Substitutions in a minibinder against a flavin reductase like protein

The target is a flavin reductase like domain-containing protein from Streptomycetaceae.

Target sequence: MTALTADTATTPVPGEAGVVEPAEFRQAMTRFATCVTVITARAGTRPVGCTATAVFSLTDHPPTLVVSLASHSGTLSAVRAAGTFAVNVLSWQQRDLVDRFSTLPAALRFDQVPHHTVHGAPVLEGTVTAVVCRVADCVPLDDHVLVSGRVLHTLTHDGATPLVHFARRPSTLEFPV

Starting binder sequence: GKKLLTFDELRAYLKEKLKDRSPEEFNALMRAVKDLNDERGGDFDVEYFKNVDIDIDVDIFDQ

Every structure and binding outcome here is a computed prediction rather than a measurement.

1. Is any binding penalty predicted from E to D at position 39 and Y to Q at position 48? In the starting binder, E39 forms a salt bridge with target R100 and touches Q112, while Y48 rests on target P105, A107 and L108. Result: None, and no bonus either. D39 keeps the salt bridge and Q48 still meets target L108, suggesting that the other contacts of these two residues are dispensable. The starting sequence remains the working design.

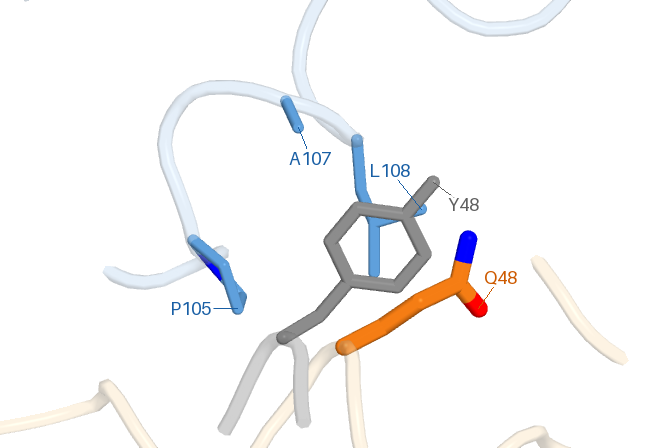
Y to Q at position 48 beside target P105, A107 and L108, with the old side chain gray, the new one orange and target residues blue. Throughout, dashed lines are the polar contacts of just the one model drawn; some don't hold up in repeat predictions, and the text doesn't count them.

2. What do L to E at position 29, D to E at 35, L to F at 36 and Q to G at 63 do to the interaction? Binder L29 lies against target T103 and L104, D35 sits near the like-charged target D96, L36 meets target L108 and D111, and Q63 has no stable partner. Result: They are predicted to loosen it greatly, and the candidate is dropped. No reliable bound arrangement emerges. A charge against the nonpolar target L104 may be costly, but the four effects cannot be separated.

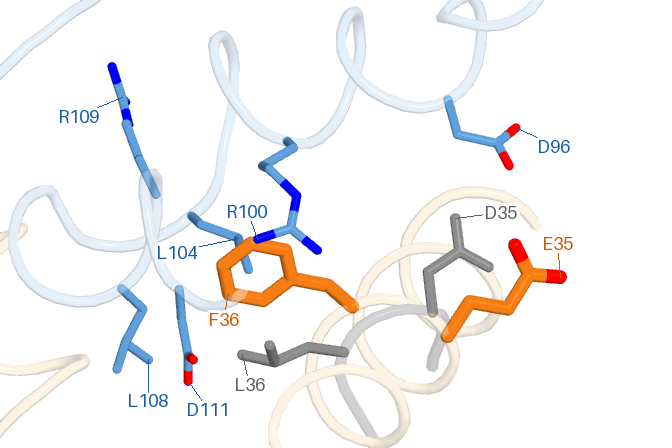
L to F at position 36 and D to E at 35, overlaid on the earlier pose near target D96, L108 and D111.

3. Assume L to Y at position 36 is introduced, replacing the binder's helix 2 leucine that touches target L108 and D111. Is binding predicted to drop? Result: No, it is predicted to stay level, and the working design keeps leucine. Y36 retains both contacts, reaches target L104 and hydrogen bonds to D111. The site evidently has room for a ring, but the binder shifts, and the contacts gained and lost elsewhere may cancel out.

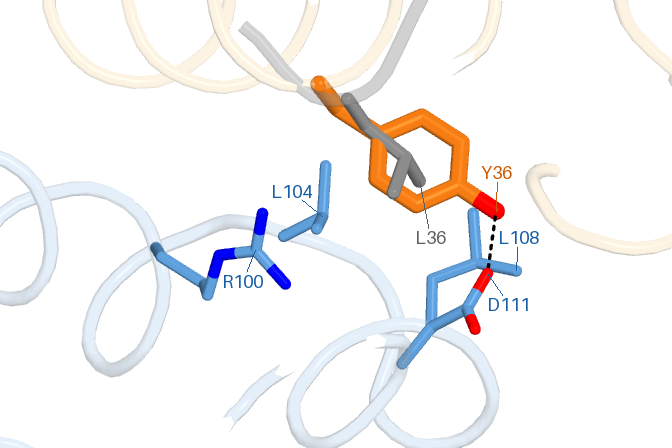
L to Y at position 36, with target R100, L104, L108 and D111.

4. What consequence does R to F at position 31 have for binding? Binder R31, on helix 2, forms a salt bridge with target D99. Result: Predicted binding becomes weaker, so arginine stays. F31 finds no lasting contact, and the binder shifts, losing contacts with target P105 and T103 and a backbone hydrogen bond to S102. Phenylalanine cannot supply the charge pair, which probably helps hold the binder in place.

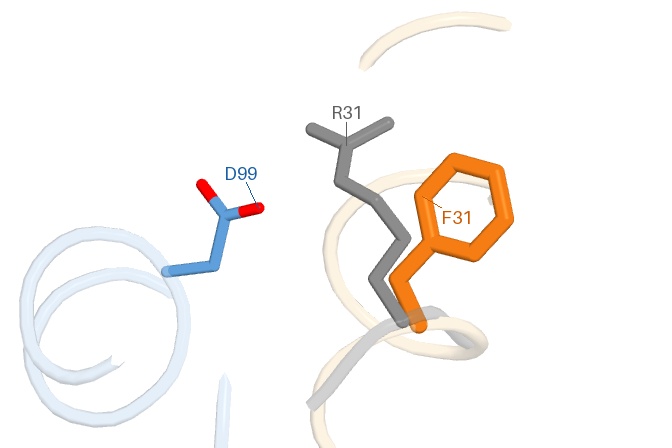
R to F at position 31, with target D99.

5. Is binding preserved with A to R at position 28, R to E at 31, I to T at 56 and F to S at 61? Binder R31 pairs with target D99, while A28 grazes target D99 and T103, I56 grazes target S102 and T103, and F61 just reaches target R26. Result: No, predicted binding is sharply reduced, and the working design stands. The candidate cannot be placed with confidence. Reversing the charge opposite target D99 plausibly turns attraction into repulsion, though the other substitutions may contribute.

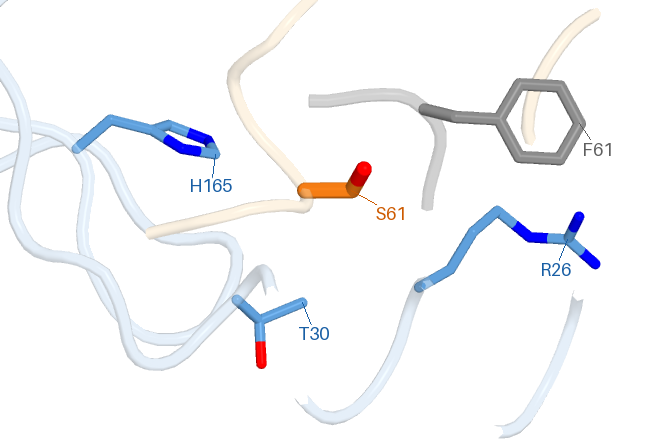
F to S at position 61, overlaid on the earlier pose near target R26, T30 and H165.

6. Is any binding penalty expected from D to Y at position 59? Binder D59, in helix 4, touches target M29, hydrogen bonds to target T53 and bonds through its backbone to target H165. Result: None is predicted, and no bonus either, so aspartate stays. Y59 only brushes target T53, and in the shifted pose binder D57 loses its bonds to T53 and binder D62 its salt bridge with target R168. These losses do not explain the level outcome, although they hint that this end of the binder is adaptable.

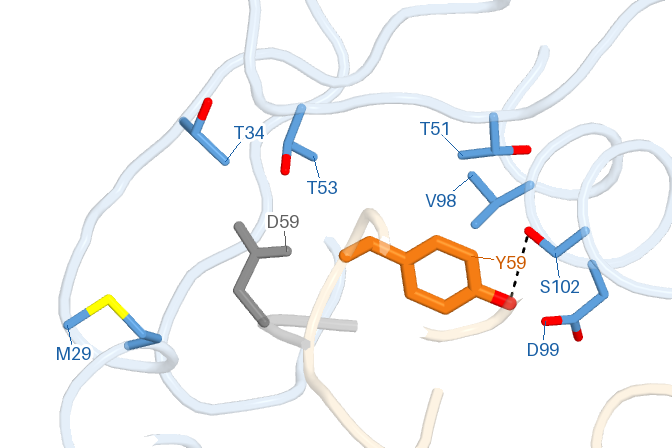
D to Y at position 59, with target residues including M29, T51 and T53.

7. What happens to the interaction with A to I at position 32, V to I at 33, L to I at 36 and Q to L at 63? Binder A32 nestles against target D99 and L104, V33 skims target L104, L36 contacts target L108 and D111, and Q63 lacks a consistent partner. Result: The modelled interaction loosens greatly, and none is kept. No trustworthy pose is found. Three beta-branched isoleucines may crowd the binding face of helix 2, especially where alanine sat, but no single cause is isolated.

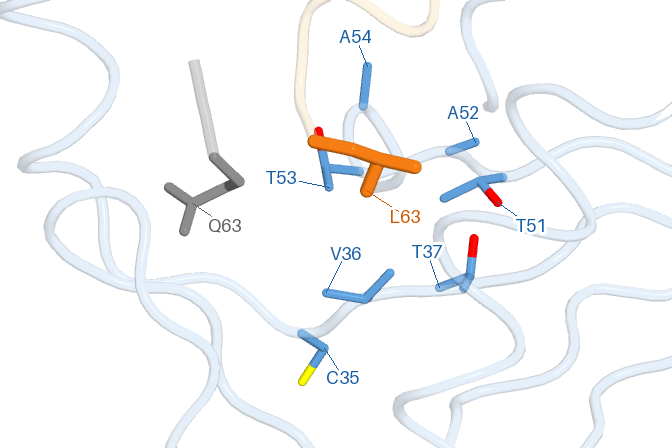
Q to L at position 63, overlaid on the earlier pose near target V36, T51 and T53.

8. Assume Y to L at position 48 and D to N at 57 are introduced. Binder Y48 covers target P105, A107 and L108, and the loop residue D57 hydrogen bonds to the side chain and backbone of target T53. Is binding predicted to drop? Result: No, it is predicted to rise, and this becomes the working design. L48 keeps target P105 and L108, while N57 bonds to the backbone of target T51. Binder R40 and I60 gain contacts with target Q112 and V36, respectively. A neutral amide may be easier to bury than a carboxylate, though either substitution could supply the gain.

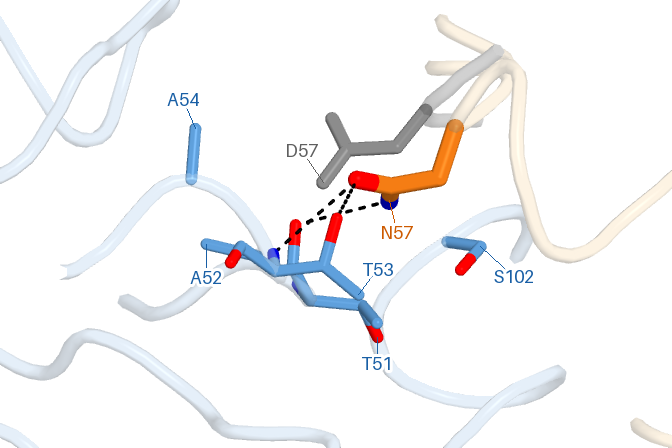
D to N at position 57, with target T51, A52, T53, A54 and S102.

9. What consequence do L to E at position 36 and D to F at 62 have for binding? Binder L36 sits against target L108 and D111, and D62 forms a salt bridge with target R168. Result: Computed binding becomes much weaker, and the pair is discarded. The binder's placement is uncertain. Glutamate would face both a nonpolar leucine and a negative aspartate, a plausible mismatch, although the new phenylalanine may also matter.

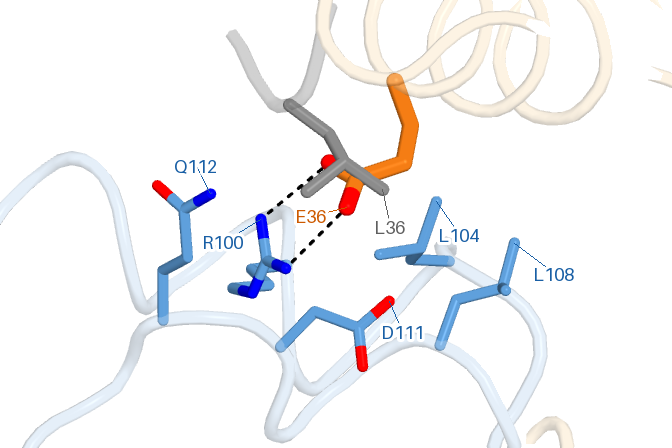
L to E at position 36, with target residues including L104, L108 and D111.

10. Is binding preserved with V to P at position 58? Binder V58, at the beginning of helix 4, leans on target R26 and M29. Result: Predicted binding is preserved and improved, so proline enters the working design. P58 has no steady partner, but the binder shifts. Its V52 and D55 now meet target P105, and D55 takes over from D53 in bonding to target R109, while binder R40 and L48 each lose a contact. The benefit is probably indirect, with the removal of valine letting the neighboring segment resettle.

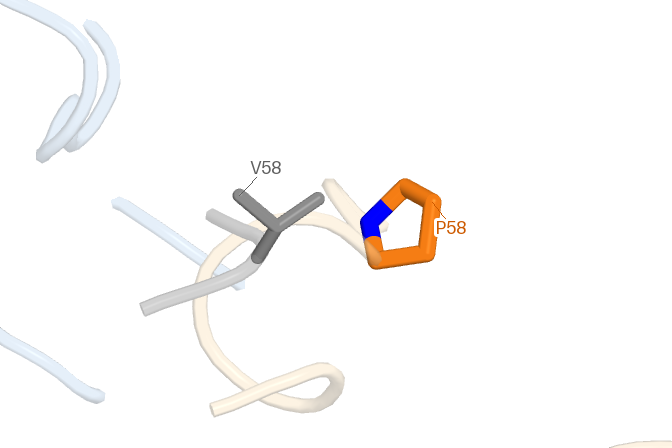
V to P at position 58, with the old binder overlaid on the new pose and no target residue near enough to draw.

11. Is any binding penalty predicted from P to D at position 58 and D to A at 62? Binder P58 makes no lasting contact, and D62 now rests on target R26. Result: None; the prediction is a bonus, and both are carried forward. D58 also lacks a partner, A62 still meets target R26, and binder Q63 loses a backbone hydrogen bond to target R168. The contacts do not explain the gain. Helix stability might, since aspartate generally suits the start of a helix and alanine favors helical structure.

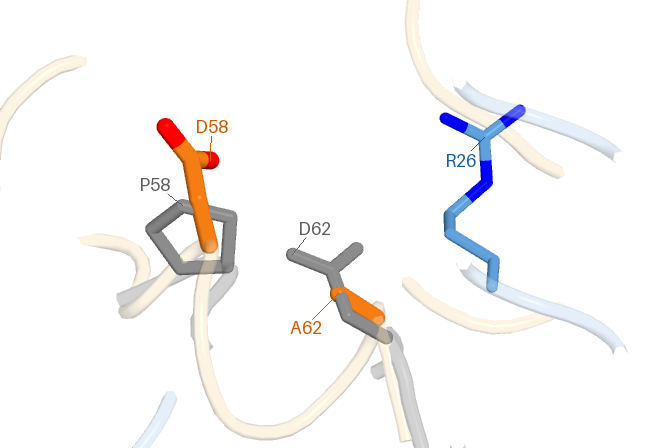
D to A at position 62 and P to D at 58, with target R26.

12. What do L to M at position 29, A to Q at 32, R to H at 40 and N to D at 57 do to the interaction? Binder L29 touches target T103 and L104, A32 touches target D99 and L104, R40 pairs with target D111, and N57 hydrogen bonds to target T51 and S102. Result: They loosen the predicted interaction severely and are set aside. M29 and Q32 still contact the target around T103, but H40 touches only target Q112, and D57 loses the hydrogen bonds. The shifted binder lacks the salt bridges to target D99, R100 and D111, which probably outweighs the new packing by binder V33.

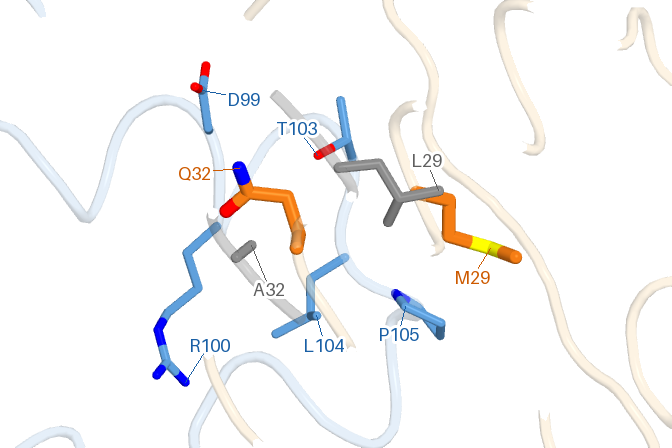
A to Q at position 32 and L to M at 29, with target D99, R100, T103, L104 and P105.

13. Assume A to M at position 28, R to T at 31, A to K at 32 and F to A at 49 are introduced. Binder A28, R31 and A32 all meet target D99, A32 also touches target L104, and F49 lies on target P105 and L108. Is binding predicted to drop? Result: Yes, steeply, and the working design is unchanged. No dependable complex is obtained. Losing a salt bridge, crowding two alanine sites and removing an aromatic contact could each contribute.

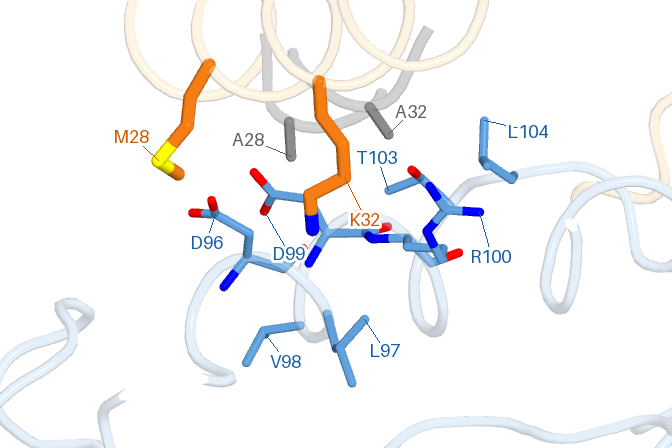
A to K at position 32 and A to M at 28, overlaid on the earlier pose near target D99, T103 and L104.

14. What consequence do L to D at position 48 and D to E at 55 have for binding? In the binder's helix 3, L48 touches target L108, and the backbone of D55 bonds to target R109. Result: Predicted binding becomes far weaker, and the candidate is rejected. E55 nevertheless gains a salt bridge with target R109 and hydrogen bonds to target S73, G74, T75 and S102. D48 remains against target L108, so the cost of pressing a charge onto a nonpolar surface may outweigh those bonds.

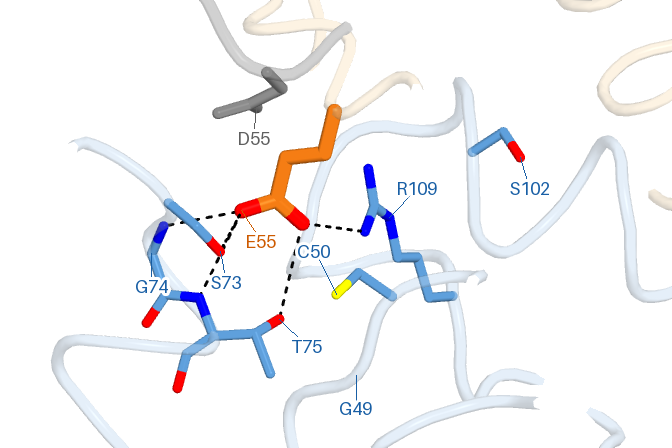
D to E at position 55, with the old binder overlaid on the new pose near target S73, T75, S102 and R109.

15. Is binding preserved with V to A at position 33, E to Q at 39, I to D at 54 and D to E at 55? Binder V33 and I54 lightly touch target L104 and H72, respectively, E39 pairs with target R100, and the D55 backbone bonds to target R109. Result: It is predicted to be preserved and improved, and all four join the working design. Q39 hydrogen bonds to target R100 and touches Q112. E55 adds contact with target P105 and a bond to the A106 backbone, while binder A33 and D54 remain peripheral. Glutamate's longer reach may help, though its share is unknown. Its presence here points toward D48 as the liability in candidate 14.

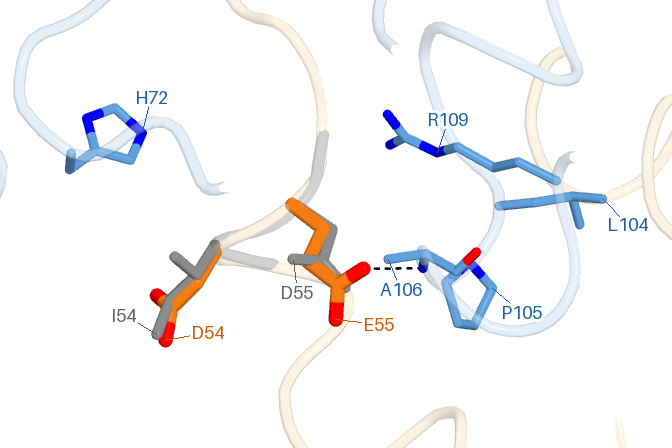
D to E at position 55 and I to D at 54, with target H72, L104, P105, A106 and R109.

16. Is any binding penalty expected from I to P at position 56? This binder loop residue rests on target T103. Result: Yes, a large penalty is predicted, so isoleucine stays. P56 meets target H72 instead, and the pose shifts. Binder V52 and E55 leave target P105, and E55 loses its bond to target A106. Proline's restricted backbone probably prevents the loop shape that supports those contacts.

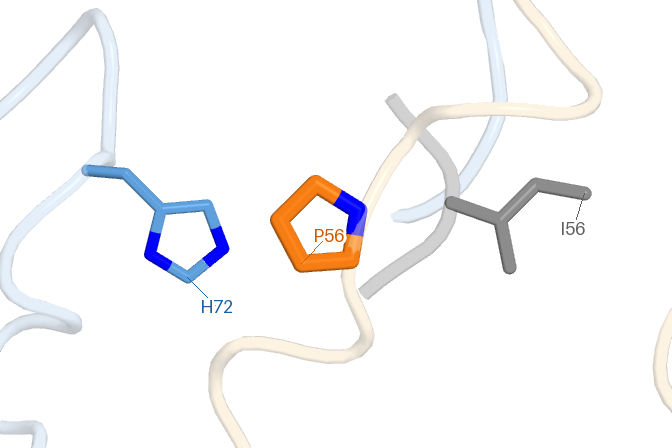
I to P at position 56, with the old binder overlaid on the new pose near target H72.

17. What does L to A at position 48 do to the interaction? Binder L48 currently contacts target L108. Result: Nothing notable; the modelled interaction holds, and the working design keeps leucine. A48 only skims target P105 and L108. With tyrosine, glutamine, leucine and alanine all tolerated here, size seems to matter less than avoiding a negative charge.

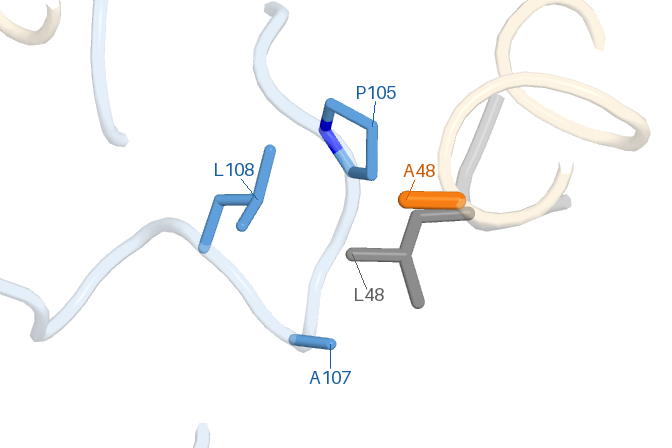
L to A at position 48, with target P105, A107 and L108.

18. Assume V to W at position 52 and I to V at 56 are introduced. Binder V52 sits on target P105, and I56 on target T103. Is binding predicted to drop? Result: Yes, it is predicted to drop, and neither is adopted. W52 hydrogen bonds to the backbone of target T103, while V56 scarcely reaches target S102 and T103. The new bond may not repay two lost packing contacts, though either substitution could be responsible.

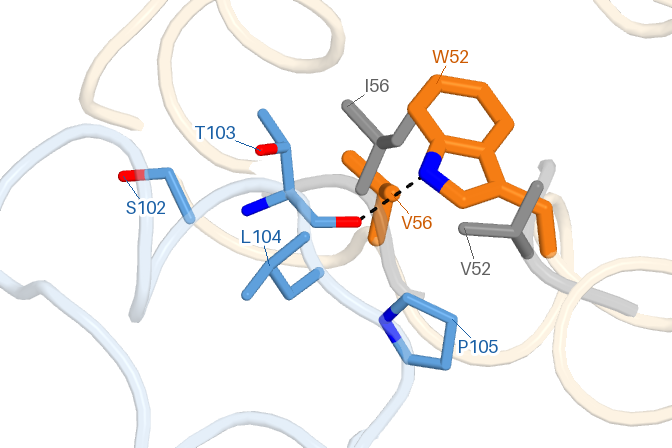
V to W at position 52 and I to V at 56, with target S102, T103, L104 and P105.

The best design overall is candidate 15, with a confidently modelled interface and far better predicted binding than the start. It combines the substitutions from candidates 8, 10, 11 and 15, giving the binder A33, Q39, L48, D54, E55, N57, D58 and A62.

Final binder sequence: GKKLLTFDELRAYLKEKLKDRSPEEFNALMRAAKDLNDQRGGDFDVELFKNVDDEINDDIFAQ

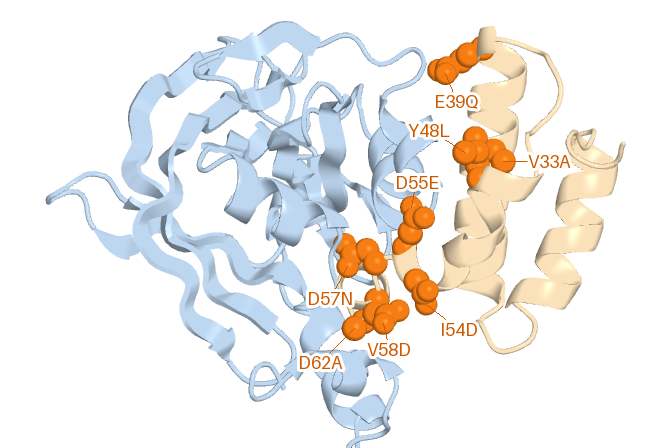
The whole final complex, with the target pale blue, the binder pale orange and side chains that differ from the start as orange spheres.

The predictions favor a binder that covers target T103, L104, P105 and L108 with nonpolar side chains and flanks them with arginines. On binder helix 2, that means leucine at 29, a small residue at 32 and leucine or tyrosine at 36, with R31 facing target D99 and R40 facing target D111. Binder F49, V52 and I56 extend the nonpolar cover. Single substitutions support keeping R31 and I56, whereas the case for positions 29, 32, 40, 49 and 52 rests on grouped changes.

Around this core, the favored designs use binder Q39, E55 and N57 to hydrogen bond with target R100, A106 and T51, respectively. Binder position 48 accepts varied uncharged residues, 59 tolerates tyrosine in the starting design, and 58 needs no target contact. The predictions argue against losing the positive charge at 31 or placing proline at 56 and, more tentatively, against bulk at 32 or acidic residues at 29, 36 and 48.